Researcher: The site on serine acetyltransferase mixes nonpolar side chains with positively charged ones and a loop whose backbone offers hydrogen bonds. A binder has to cover the greasy parts while finding partners for any polar groups it takes out of water.

The target sequence is: MFARIREDIASVFERDPAARNTWEVLTCYPGLHAIWAHLISHWLWTHGLRWLARLNSNLARLITGIEIHPGARIGRRFFIDHGMGVVIGETAEIGDDVTLYQGVTLGGTSWNKGKRHPTLGNGVVVGAGAKVLGPFTVGDNARIGSNAVVVKEVPPGATAIGIPGRIVREQAPSEHVQNLAQRYGFDAYGLSKDMPDPVANAFSAMVEHIHKLDERVGQLCKAMHQLDARMPENGLPELDVPAEFGGEPDAPVAKGSEEHCEDGK

The starting minibinder, 81 residues long, is: GIDEYNVLNYDASDVPEEELEDYAIAAAWLAHEANGYSIFDGKIYAFEVHFRMASGRIVPFEVLQRGIDLNVRRLAKPLRQ

Modelled complex:
Amino acid sequence: MFARIREDIASVFERDPAARNTWEVLTCYPGLHAIWAHLISHWLWTHGLRWLARLNSNLARLITGIEIHPGARIGRRFFIDHGMGVVIGETAEIGDDVTLYQGVTLGGTSWNKGKRHPTLGNGVVVGAGAKVLGPFTVGDNARIGSNAVVVKEVPPGATAIGIPGRIVREQAPSEHVQNLAQRYGFDAYGLSKDMPDPVANAFSAMVEHIHKLDERVGQLCKAMHQLDARMPENGLPELDVPAEFGGEPDAPVAKGSEEHCEDGK
Amino acid sequence: GIDEYNVLNYDASDVPEEELEDYAIAAAWLAHEANGYSIFDGKIYAFEVHFRMASGRIVPFEVLQRGIDLNVRRLAKPLRQ
């Protein structure tokens, strides 16, 4: 028990850069509270104390906003980020190192008494608001896009997006694209093979173009501040791209420079 | 009970017939999300999803929802017309 608790706490520090200290994680992370309550509920459920198991699960839902049926089988280092509105069905099976975001549902497509909820493999990430519905397997390290409605099996390492969910990548997006999507607040997994090729290419091109524009605006903002101090009254000099601009691919977007220009400074 | 029965109509002229069940499940979930759901809610919501094929033929599905568990089945003909 204590080893599991330490492991879960350590997992939060690995996955949440906002985590500050162990006391804060113990007291302020409702995802952990729901998971730990579920260990008790699952034990009660498997030992025939079904009413107590359901009561405990319901109390955990009241406190955390996270609903986990006592019958669900959950692996180690399970991480629920934000958590509000997560619902996990009775026959769901969740592997190790899985991440769920807020509003995710693991539900069913039939009223069978047997296995009717999904099995999530190890390392699966399910984006916010996604619905995974049915007794199929989401393979190891698969990614489910935000707000997707997945109703069929997802191969290992694949990405599924859309409504109904379609396999869009058989491997993770490049690190560069992921960084851009994260910086600009949208899901890199929305860039897919299931979109018509022109649309998918256009999204990728737009994301890259926005990044380049942001860099160039930052550089122009610096140049304008320098020129503003010396600019003649009768007009702006013709802006010339500095030679380093094309020859410095790592031209530092000096952290303060672009942020100052974004603030109008 | 089941006392609020709705029919949802969709144009499926560009959808293969073998994929219609997937679309029915997805449409049902999106339409029903406003009703709320919980593993402890025993209320049953019922509706039909009708797909209009390129031929003009209607392919109907019946959808029942209890909590996070749907029950979706294809009908031979609409229950309502």

How do the two meet?

Modeller: All the structures and outcomes here are computed, so they are plausible predictions that no measurement has confirmed. The binder's first helix lies across a largely nonpolar target surface that includes Leu133, Val149, Val151 and Pro164. Binder residues 68 to 71 run alongside the target loop from Gly107 to Trp111, and side chains from several binder strands gather around that tryptophan. I'll call the best design so far the template, and compare each mutant with it.

Researcher: Binder Asp69, in the fourth strand, forms a salt bridge with target Arg116 and hydrogen bonds with His117 and the backbone of Gly108. Its own backbone bonds to target Trp111. What does D69R do?

Modeller: It is predicted to weaken binding greatly. The mutant has no reliable placement on the target, so its contacts can't be described. The likely trouble is that a long, positive side chain replaces a short, negative one beside the target's positive Arg116. The starting design remains the template.

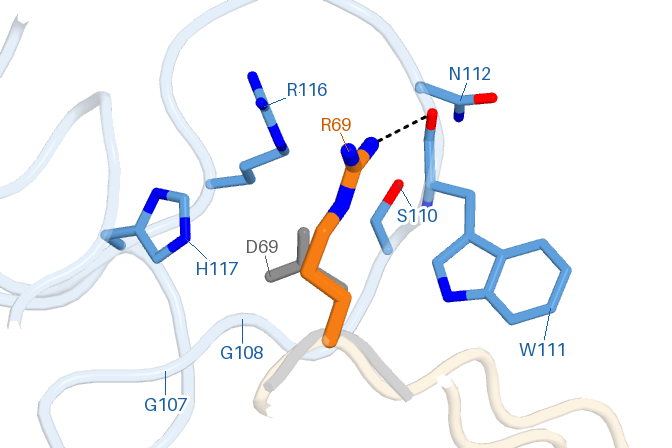
D69R, with the old side chain gray, the new one orange and target residues blue, including Gly108, Trp111, Arg116 and His117. These views use one predicted model apiece and draw its polar contacts as dashes; a bond that most other predictions lack is treated as absent in the text.

Researcher: Binder Leu64, in the third strand, rests against target Trp111. How does L64Y fare?

Modeller: This substitution is predicted to strengthen binding greatly, and the mutant becomes the template. Tyr64 still lies against Trp111, and its aromatic ring may suit the broad indole better than leucine does. Contacts also shift elsewhere. Binder Phe40 picks up target Arg61 and Val87, binder Glu19 loses its salt bridge to target Arg166, and binder Ser38 and Ile39 lose their hydrogen bonds to target Glu67. The gain may therefore involve more than the ring itself.

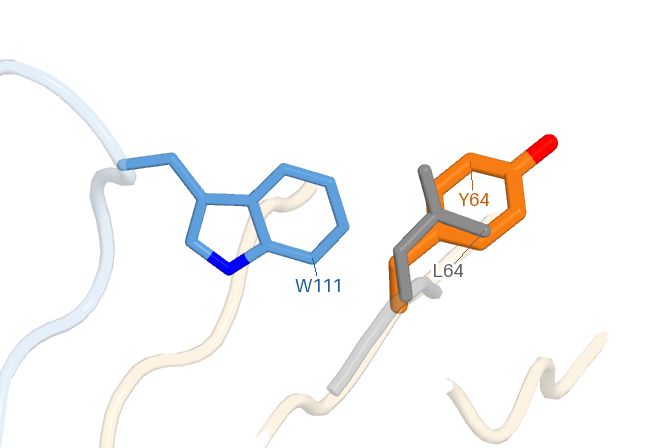
L64Y beside target Trp111.

Researcher: With Tyr64 in place, what about D69Y, replacing the aspartate that bonds to target Gly108, Arg116 and His117?

Modeller: It is predicted to be severely damaging, and no trustworthy bound arrangement emerges. Tyrosine brings no positive charge, so repulsion alone can't account for both results at this position. Losing the carboxylate, crowding a small polar site, or both would fit. Asp69 stays.

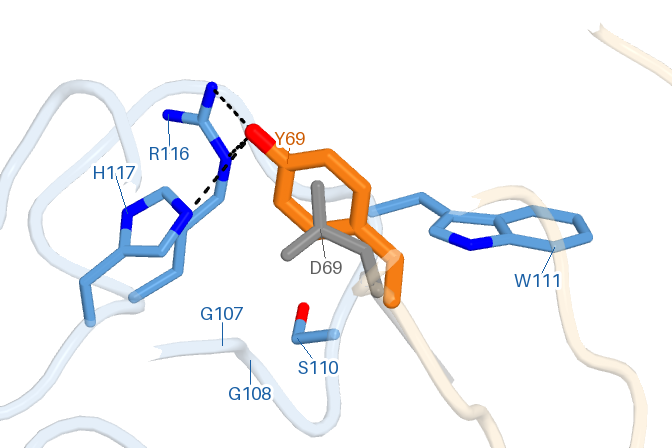
D69Y among target Gly108, Ser110, Trp111, Arg116 and His117.

Researcher: In the binder's first helix, Ala26 sits against target Val149 and Pro164. What happens with A26Y?

Modeller: Binding is predicted to weaken sharply, so the template keeps alanine. How this mutant would sit is uncertain. My inference is that the helix comes so close to the target here that a methyl group fits, whereas a tyrosine ring would force the surfaces apart.

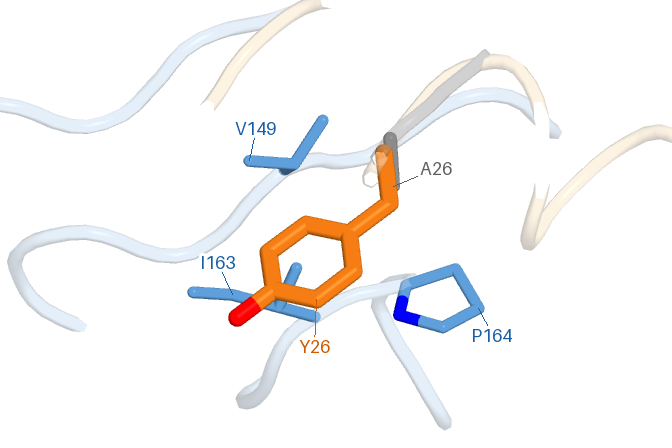
A26Y laid onto the template's pose, with target Val149, Ile163 and Pro164.

Researcher: D69Q puts an amide where the binder's carboxylate meets target Arg116, His117 and the Gly108 backbone. How does that compare?

Modeller: It too is predicted to be very harmful, and it isn't kept. Gln69 retains the backbone bond to target Trp111, hydrogen bonds to Arg116 and His117, and leans on the histidine. But the salt bridge and the bond to Gly108 are gone. Elsewhere, binder Asp22 loses touch with target Pro164, and binder Arg66 with Trp111. Taken with arginine and tyrosine, this suggests that the site depends on aspartate's charge, its short reach, or both. Hydrogen bonding alone seems insufficient.

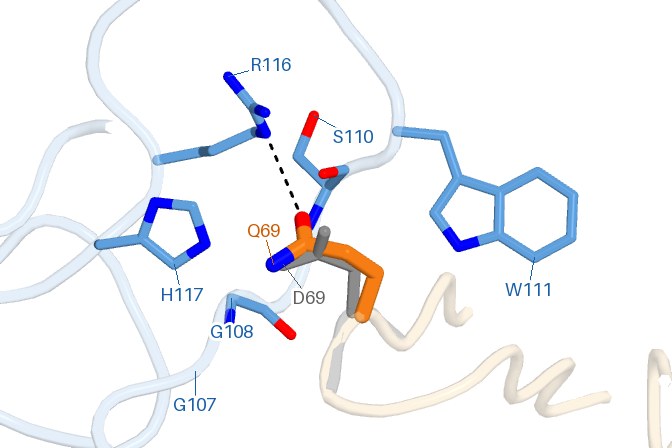
D69Q with target Gly108, Trp111, Arg116 and His117.

Researcher: Next door in the fourth strand, binder Leu70 pairs its backbone with those of target Gly108 and Ser110. What is the effect of L70F?

Modeller: It is predicted to weaken binding, so leucine stays. Phe70 preserves the backbone bonds and adds contacts with target Gly108, Thr109 and Leu133, but binder Ile25 loses its contact with Thr109. The rigid ring may be taking up room at the helix's expense. Added contacts at one residue needn't improve the interface as a whole.

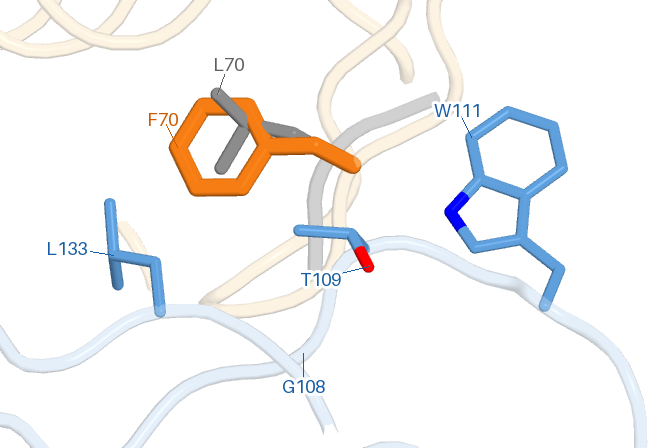
L70F near target Gly108, Thr109, Trp111 and Leu133.

Researcher: And L70M, at that same leucine with its backbone bonds to target Gly108 and Ser110?

Modeller: That is predicted to be tolerated, with essentially no change, and the template retains Leu70. Methionine keeps the same backbone bonds. This position probably contributes mainly through its main chain, and a flexible side chain of roughly leucine's size can fit without disturbing its neighbours.

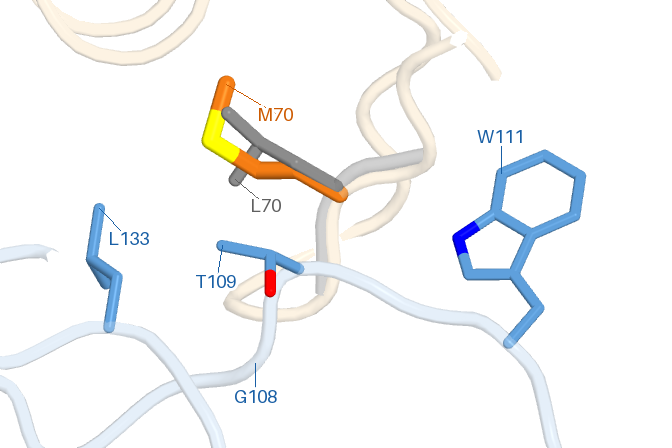
L70M near target Gly108, Thr109, Trp111 and Leu133.

Researcher: Binder Ile68, in the loop just before that strand, nestles against target Val87, Thr105 and Gly107 and shares a backbone hydrogen bond with Gly108. What does I68T give?

Modeller: A large predicted weakening of binding, and Ile68 is retained. No dependable picture of the complex results. Threonine branches at the same carbon as isoleucine, but it is smaller and carries a hydroxyl. It probably fills this spot poorly, which could also loosen the neighbouring backbone pairing.

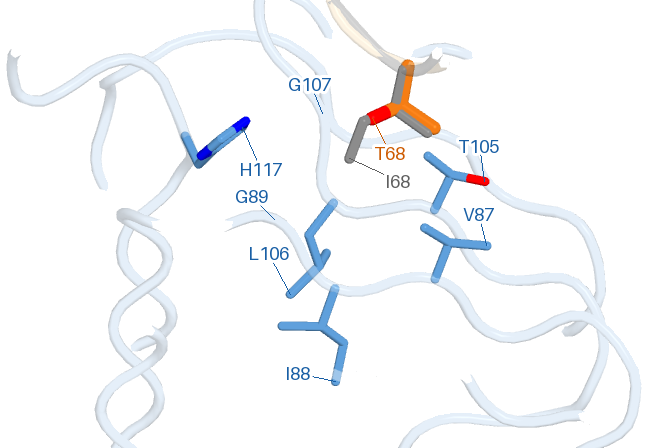
I68T laid onto the template's pose, with target residues including Val87, Thr105 and Gly107.

Researcher: Binder Gln65, in the third strand, only grazes target Trp111. What about Q65F?

Modeller: It is predicted to be harmful and is dropped. Phe65 makes no more than glancing contact with the tryptophan, while binder Ala26 gains a contact with target Ile163. These contacts don't explain the decline. Adjacent side chains in a strand generally point opposite ways, so a ring here needn't behave like Tyr64.

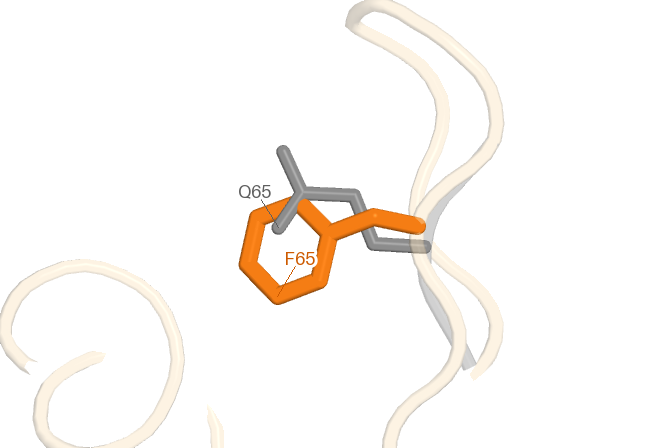
Q65F in the binder, with no target residue close enough to be drawn.

Researcher: In the template, the binder's loop residue Ile39 just brushes target Val87. How does I39Y come out?

Modeller: Binding is predicted to weaken, and Ile39 stays. Tyr39 finds no consistent partner on the target, and neighbouring Phe40 loses its contact with Val87. The larger side chain may shift the binder loop while offering nothing in return.

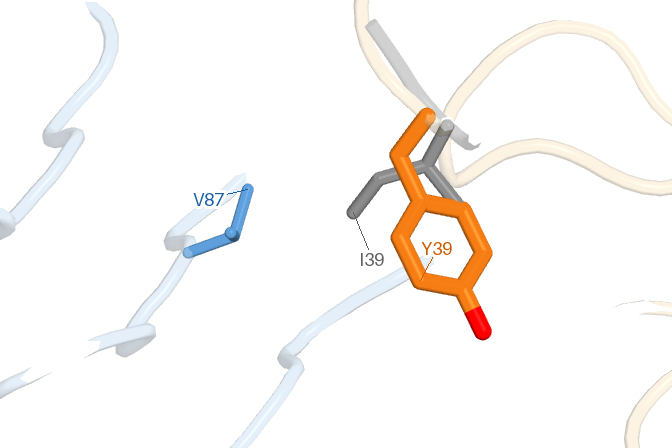
I39Y with target Val87.

Researcher: Binder Phe40 itself lies against target Arg61 and Val87. What happens with F40S?

Modeller: It is predicted to be harmless, about level with the template, which keeps Phe40. Ser40 has no lasting contact with the target, so the ring's contacts apparently contribute little. That also makes the lost Val87 contact a doubtful explanation for the I39Y result.

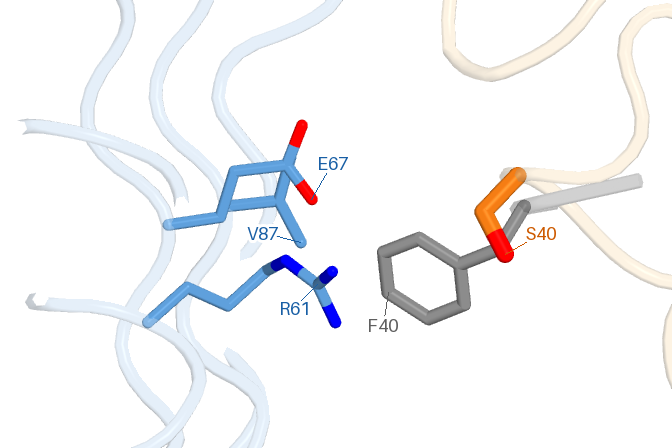
F40S with target Arg61, Glu67 and Val87.

Researcher: Back in the first helix, binder Ile25 touches target Thr109 and Val151. What does I25M do?

Modeller: It is predicted to be highly damaging, so the template is unchanged. Met25 reaches the same target residues, which leaves the result unexplained by contacts alone. Possibly the compact, branched isoleucine fits in a way that the longer, more flexible methionine can't reproduce.

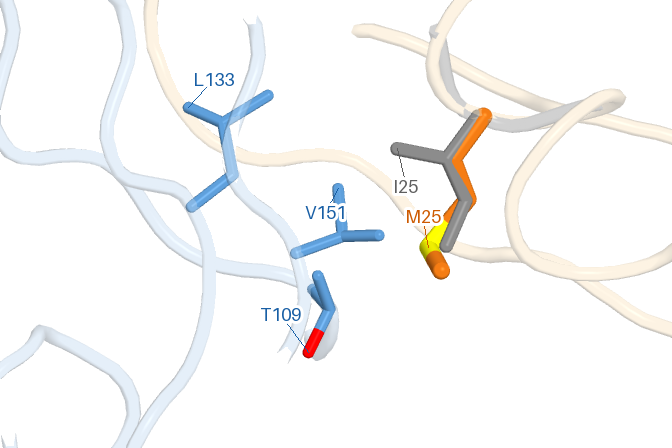
I25M with target Thr109, Leu133 and Val151.

Researcher: Binder Glu62, in the third strand, has no persistent contact with the target. What about E62L?

Modeller: It is predicted to be helpful, and this mutant becomes the template, carrying Tyr64 along. Leu62 doesn't engage the target either, so the contacts offer no explanation. Leucine might steady the strand that presents Tyr64, or removing a charge might help indirectly, but both ideas are conjecture.

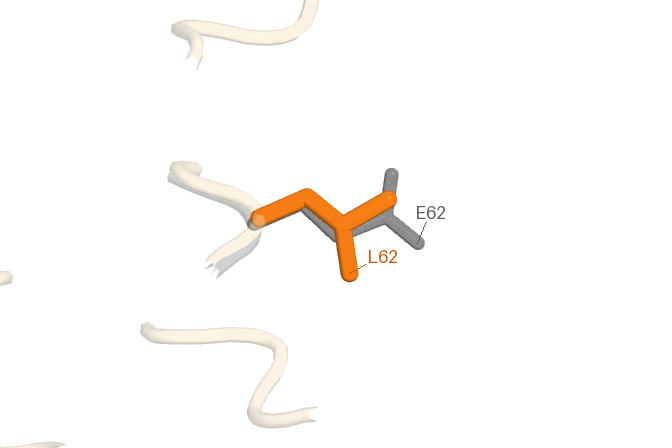
E62L in the binder, with no target residue near enough to be shown.

Researcher: On this template, binder Leu70 still pairs with the backbones of target Gly108 and Ser110. How does L70F fare alongside Leu62?

Modeller: Here it is predicted to weaken binding greatly, and Leu70 stays. Phe70 again keeps the backbone bonds and presses against target Gly108, Thr109 and Leu133, and binder Ile25 again loses Thr109. This time binder Ile44 and Tyr64 also come away from target Trp111. That wider disruption may be why the penalty is larger.

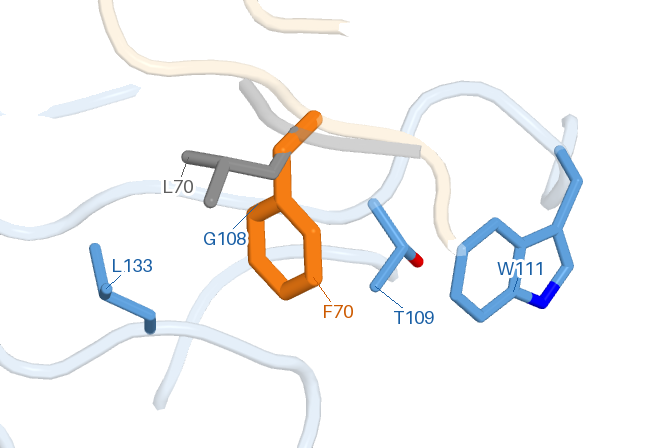
L70F with the template binder laid onto the mutant's pose, showing target Gly108, Thr109, Trp111 and Leu133.

Researcher: Which design is best overall?

Modeller: The E62L/L64Y mutant. It is predicted to bind much more strongly than the starting design, and its interface is modelled with confidence.

Its sequence is: GIDEYNVLNYDASDVPEEELEDYAIAAAWLAHEANGYSIFDGKIYAFEVHFRMASGRIVPFLVYQRGIDLNVRRLAKPLRQ

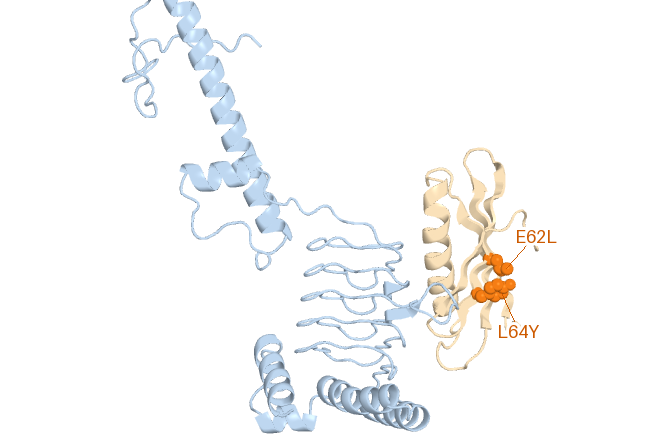
The whole final complex, with the target pale blue, the binder pale orange and the E62L/L64Y side chains as orange spheres.

Researcher: So what does this target want from a binder?

Modeller: The predictions favor a segment that pairs with the target backbone at Gly108 and Ser110. Along it, binder position 68 suits a nonpolar isoleucine over threonine, and 69 a short, negative aspartate facing target Arg116 and His117, with arginine, tyrosine and glutamine all strongly disfavored. Position 70 accepts leucine or methionine, while phenylalanine is best avoided.

On the binder helix, they favor branched Ile25 over methionine and small Ala26 over tyrosine. Binder Asp22, Trp29 and Glu33 also contact the target, though no mutant tests their importance. Against target Trp111, the favored choice is tyrosine at binder position 64, with leucine at 62 apparently helping indirectly. Position 40 can do without its ring, and new rings at 39 and 65 are disfavored. Overall, the predictions favor added aromatic surface where it meets Trp111, with the close fit of the helix and the polar network around Asp69 left intact.